The target is a zinc ABC transporter substrate-binding protein from Bacteriovoracales.

Target sequence: MKYLFVTLIQLSIFAKLNVLTTTTDISWLVKAIGGERVKVTSLLSGTEDPHYVDAMPHWISKTSRADIVCLVGLELEIAWLPKVLQRSGNKKIQKGHKGYCNIGSAINSLEKVESPDRSMGDVHSGGNPHYHLSPKYFLQGASKVVDVLIENDSKGADIYLKNLEVLKKDMASLQKEVRSILKTSNKMSFMSYHKEFSYFVEEFKLNYVGEVEETPGVPPSAGRIARIGLYAKNKNVDLAIATKNNPEKIMKKFQEISGVPYKLVDISINDKGAKNYRELILQLAKAFTL

Starting minibinder sequence: RRRYYDLYRRYFRKFRYYYYYYSDPEERQRFFRRYMRTLRQYFRDNYGEEYFRRFLRFFYRYARRYFGGDPFLLRYFRRQ

All structures and binding effects here are computational predictions, not measurements.

## Design 1: Tyr21Phe

The Tyr21Phe variant is predicted to bind more strongly than the starting binder and becomes the working design. Tyr21, on binder helix 1, lies against target Glu75 and Ser125 and hydrogen-bonds to the serine. Phenylalanine keeps only the Glu75 contact, and binder Gln41 leaves target Ser221. Lost contacts do not explain a gain, though the ring may be easier to bury without its hydroxyl.

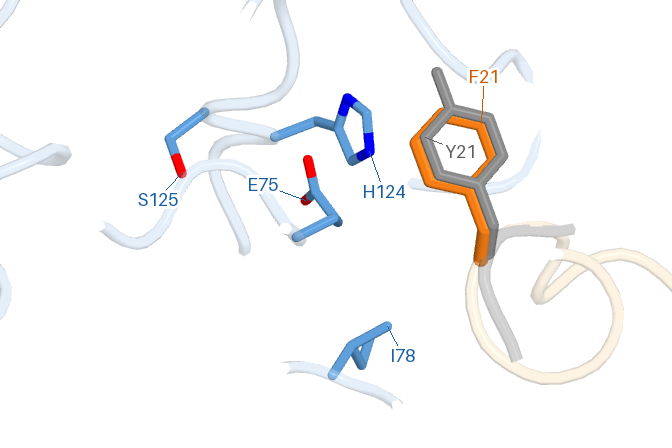
Tyr21Phe near target Glu75 and Ser125, with the old side chain gray, the new one orange and target residues blue. The close-ups each come from a single predicted structure, whose polar contacts are dashed; only those that persist from model to model count as bonds in the text.

## Design 2: Tyr18Val

Tyr18Val is predicted to engage the target far less strongly than the working design and is dropped. Tyr18, on helix 1, hydrogen-bonds to target Tyr52 and rests on Pro216, bridging separate target loops. The variant has no reliable modelled pose, but valine probably fails to replace the tyrosine's reach and hydroxyl.

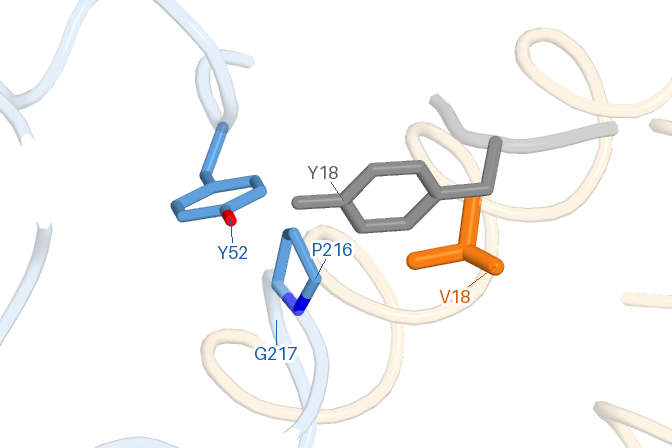
Tyr18Val with target Tyr52, Pro216 and Gly217.

## Design 3: Arg9Gln and Arg13Phe

With Arg9Gln and Arg13Phe, predicted affinity worsens, so neither is kept. Both helix 1 arginines form salt bridges with target Asp54, and Arg13 also leans on Tyr52. The variant's placement is uncertain. Losing positive charge beside the aspartate is a likely cause, though the mutations cannot be judged separately.

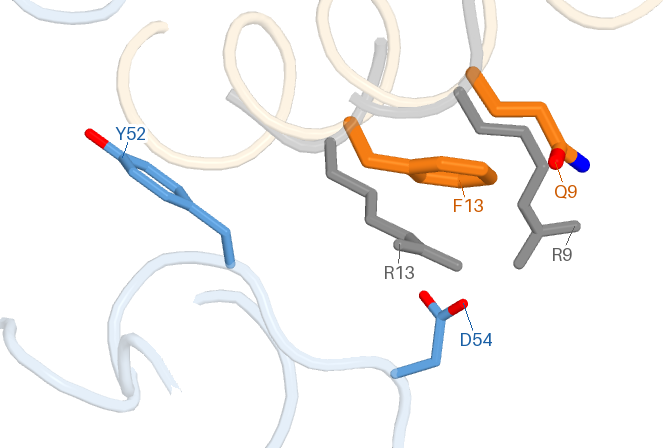
Arg9Gln and Arg13Phe, overlaid on the earlier design's pose, with target Tyr52 and Asp54.

## Design 4: Lys14Arg and Ser23Arg

Lys14Arg with Ser23Arg strengthens the modelled interaction, and this becomes the working design. On helix 1, Arg14 sits against target Tyr52 and Gly217, as the lysine does. In the following binder loop, Ser23 has no stable contact, while Arg23 just grazes target Ile78. Arginine's flat guanidinium group may suit the Tyr52 ring, but neither mutation can be credited alone.

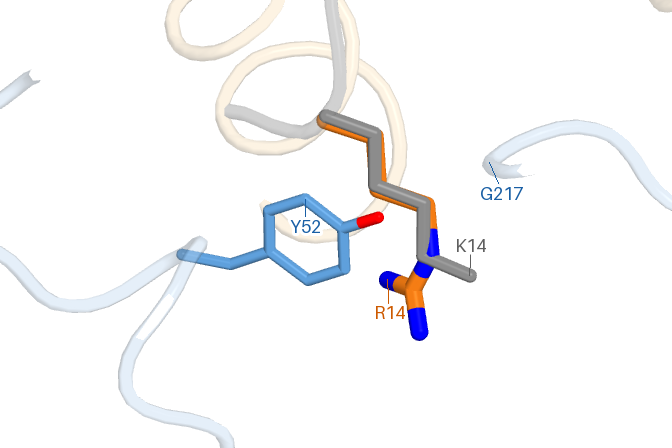
Lys14Arg with target Tyr52 and Gly217.

## Design 5: Glu27Gln

The Glu27Gln variant is predicted to bind about as strongly as the working design and is not adopted. Glu27, on helix 2, only skims target Pro116, Asp117 and Arg118, whereas glutamine settles against Val123. The charge at this peripheral position seems to matter little.

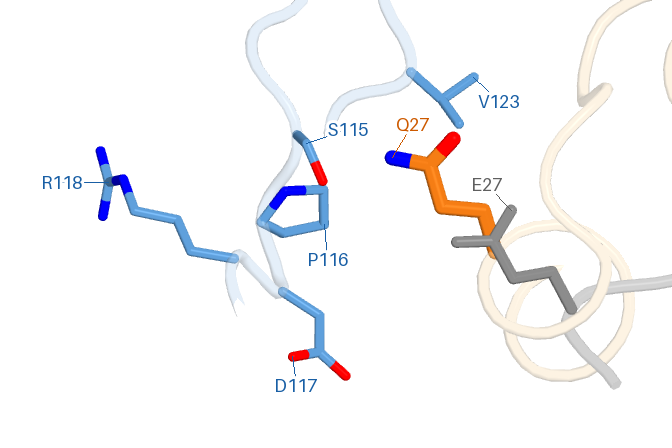
Glu27Gln near target Pro116, Asp117, Arg118 and Val123.

## Design 6: Tyr42His

Tyr42His is expected to engage the target about as well as the working design, which keeps its tyrosine. Either ring on helix 2 rests against target Pro219, suggesting that a smaller, more polar ring covers the proline adequately.

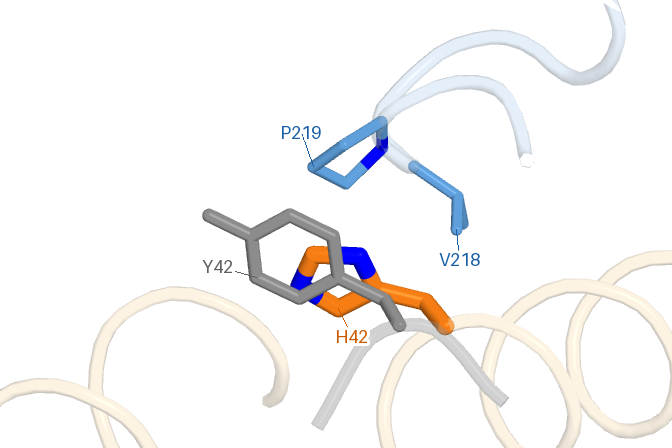
Tyr42His with target Val218 and Pro219.

## Design 7: Tyr22Asn

With Tyr22Asn, predicted affinity falls, and the mutation is discarded. From the loop after helix 1, Tyr22 hydrogen-bonds to the backbone of target Asp122. Asparagine makes no lasting contact, probably because it is too short to reach.

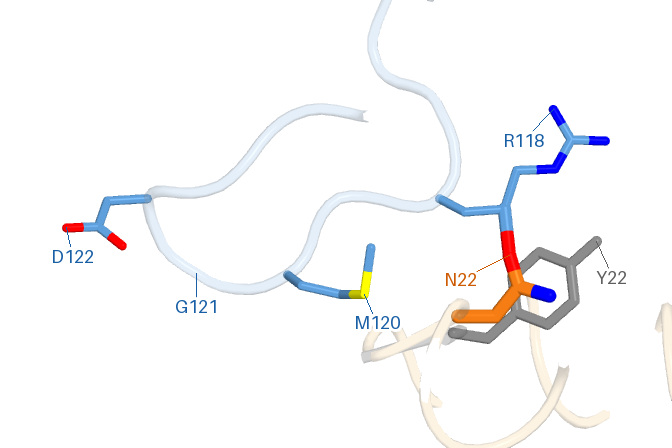
Tyr22Asn near target Met120, Gly121 and Asp122.

## Design 8: Arg16Thr, Tyr20Phe and Phe21Leu

The modelled interaction weakens sharply with Arg16Thr, Tyr20Phe and Phe21Leu, all on helix 1, and none is kept. Arg16 forms a salt bridge with target Asp54 and hydrogen-bonds to the Val53 backbone, while threonine merely brushes Ala79. Phe20 preserves the packing on target Ile78 and Ala79. Leu21 retains target Glu75 but loses Val123 and His124, which Phe21 touches in the working design. Binder Tyr18 gains a contact with target Gly217. Losing Arg16 plausibly costs the most, but its effect is not isolated.

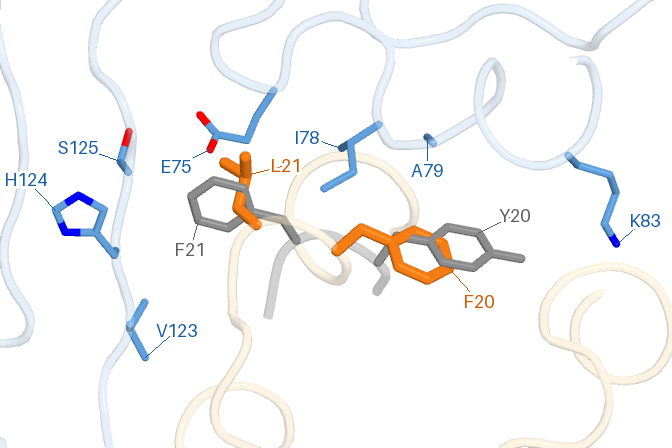
Phe21Leu and Tyr20Phe near target Glu75, Ile78, Ala79, Val123 and His124.

## Design 9: Tyr35Phe

The Tyr35Phe variant is predicted to bind more strongly and becomes the working design. Both rings pack from helix 2 onto target Val218, a nonpolar partner that probably suits phenylalanine better. Small shifts elsewhere may also help: binder Arg14 now hydrogen-bonds to the target Gly217 backbone, and binder Glu27 meets and hydrogen-bonds to target His124.

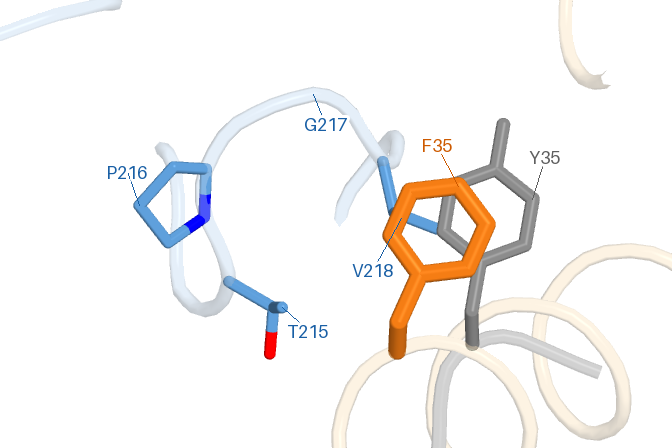
Tyr35Phe with target Thr215, Pro216, Gly217 and Val218.

## Design 10: Arg14Phe and Tyr22Leu

Arg14Phe with Tyr22Leu is predicted to engage the target far less strongly, and both are dropped. Arg14 lies against target Tyr52 and Gly217 and donates a hydrogen bond to the glycine's backbone, which a phenyl ring cannot do. Tyr22 by now only grazes target His124. This points toward position 14, but the variant has no dependable pose, and design 7 shows that Tyr22 can also matter.

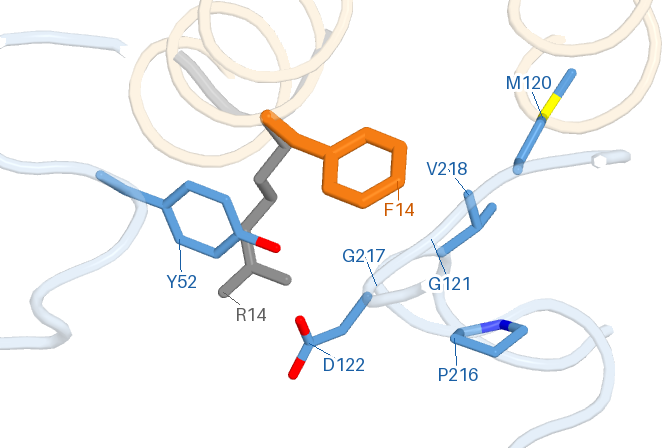
Arg14Phe near target Tyr52, Pro216, Gly217 and Val218.

## Design 11: Arg44Glu

With Arg44Glu, predicted affinity is roughly maintained, and the working design stands. Neither side chain at this helix 2 position makes steady contact with the target, which likely explains why reversing the charge is tolerated.

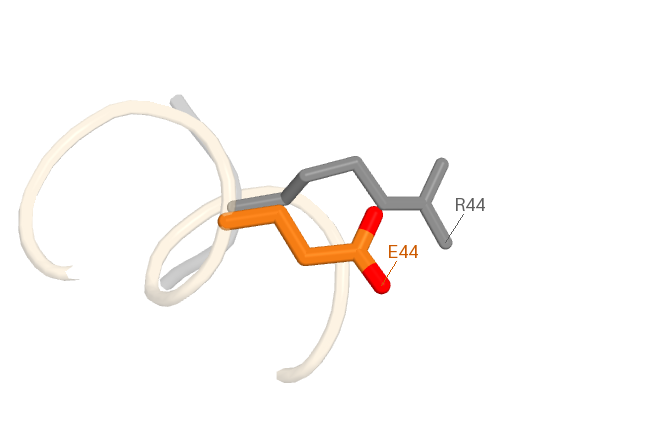
Arg44Glu, with no target residue close enough to draw.

## Design 12: Phe21Trp

The modelled interaction loses strength with Phe21Trp, so phenylalanine stays. Both rings contact target Glu75 and Ser125, but with tryptophan, binder Tyr17 loses target Ala79 and binder Glu27 loses its packing and hydrogen bond with target His124. The bulkier ring may nudge neighboring residues away from the target.

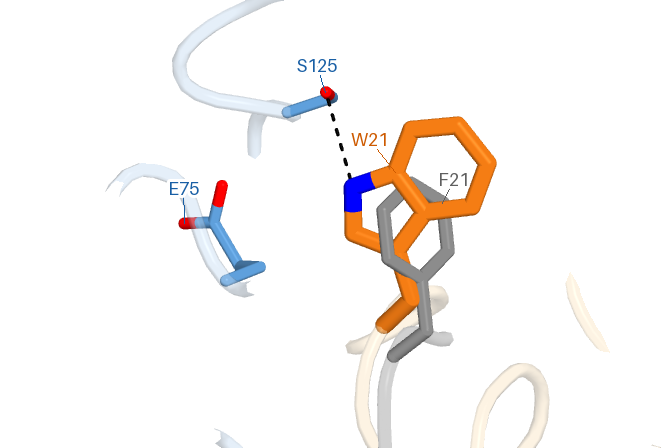
Phe21Trp with target Glu75 and Ser125.

## Design 13: Arg23Lys, Thr38Ala and Tyr76Val

The variant with Arg23Lys, Thr38Ala and Tyr76Val is predicted to bind more strongly and becomes the working design. On helix 2, Ala38 gives up threonine's hydrogen bond to target Thr215 but still packs against Thr215 and Val218. Binder Phe31 gains target Pro216, while binder Arg34 leaves Thr215. Loop position 23 trades a glancing contact with target His124 for one with Glu75, and position 76, on helix 4, has no stable contact either way. Alanine may let helix 2 settle differently against the target, but the credit cannot be divided.

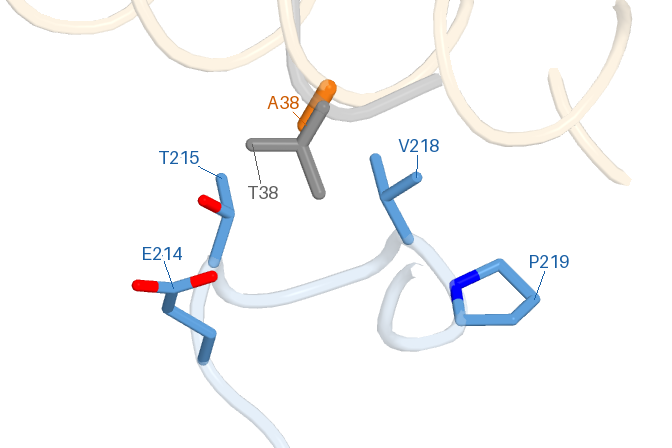
Thr38Ala with target Glu214, Thr215, Val218 and Pro219.

## Design 14: Arg13Glu and Phe21Leu

Arg13Glu with Phe21Leu is expected to engage the target less strongly and is set aside. Glu13 still touches target Tyr52 but loses the salt bridge to Asp54, bringing an acid near an acid. Leu21 keeps the contact with target Glu75. New packing of binder Arg16 on target Asp54 and binder Gln41 on target Ser221 does not compensate. The charge reversal is the likelier cause, although leucine may contribute.

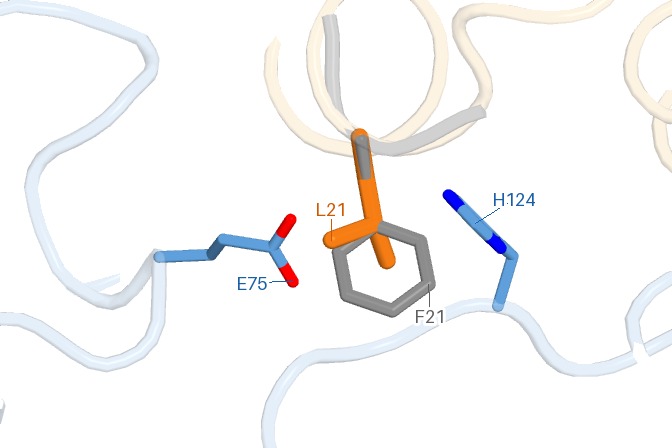
Phe21Leu with target Glu75 and His124.

## Design 15: Glu27Val and Gln41Arg

With Glu27Val and Gln41Arg, both on helix 2, predicted affinity holds about level, and neither is adopted. Valine loses a faint contact with target His124, while arginine makes a fuller one with target Ser221. Both changes may be minor, or they may cancel.

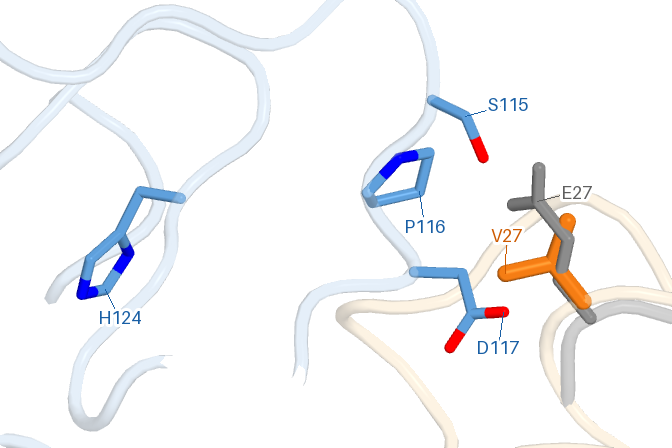
Glu27Val near target Pro116, Asp117 and His124.

## Design 16: Asp45Glu, Tyr66Arg and Pro71Arg

The modelled interaction keeps about the same strength with Asp45Glu, Tyr66Arg and Pro71Arg, so the working design is unchanged. On helix 2, Glu45 preserves the hydrogen bond to the target Ala222 backbone and adds packing on Ser221 and Ala222. On helix 3, Arg66 replaces a marginal contact with target Lys83 with a nearby like charge, which might offset any gain. Position 71, on helix 4, has no steady contact before or after.

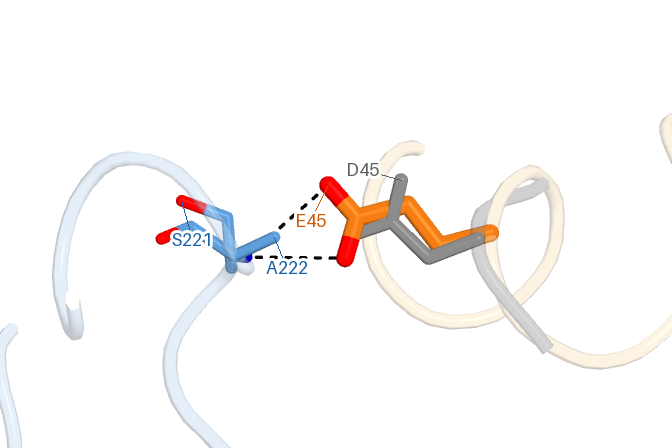
Asp45Glu with target Ser221 and Ala222.

## The resulting binder

Design 13 is the best overall, with a confidently modelled interface and far stronger predicted binding than the start. It carries Lys14Arg, Tyr21Phe, Ser23Lys (by way of arginine), Tyr35Phe, Thr38Ala and Tyr76Val.

Final sequence: RRRYYDLYRRYFRRFRYYYYFYKDPEERQRFFRRFMRALRQYFRDNYGEEYFRRFLRFFYRYARRYFGGDPFLLRVFRRQ

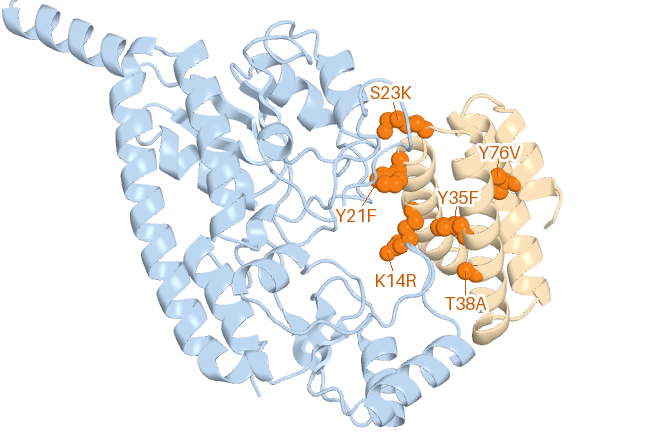
The final complex, with the target pale blue, the binder pale orange and side chains that differ from the start as orange spheres.

## What the target wants

On binder helix 1, the predictions favor arginines at 9, 13 and 16 around target Asp54, and Arg14 against target Tyr52 and Gly217, though these mutations all come in combinations. Tyrosine is favored at 18, bridging target Tyr52 and Pro216, and at loop position 22. Beside target Glu75, position 21 prefers phenylalanine to tyrosine or tryptophan. Binder Tyr17, never varied, spans target His51, Tyr52, Ile78 and Ala79 and hydrogen-bonds to the Glu75 backbone, while binder Tyr20 also covers Ile78 and Ala79.

Along the target loop from Thr215 to Pro219, the models favor largely nonpolar packing from binder Phe31, Phe35, Ala38 and Leu39, with Tyr11 and a ring at 42 on the proline. Of these, only Phe35 has a gain of its own. An acid at binder position 45 reaches the target Ala222 backbone, and positions 27, 41 and 44 appear tolerant.

The predictions argue against removing positive charge near target Asp54, shortening the binder's tyrosines at 18 or 22, and enlarging its ring at 21. They also suggest avoiding phenylalanine at binder position 14.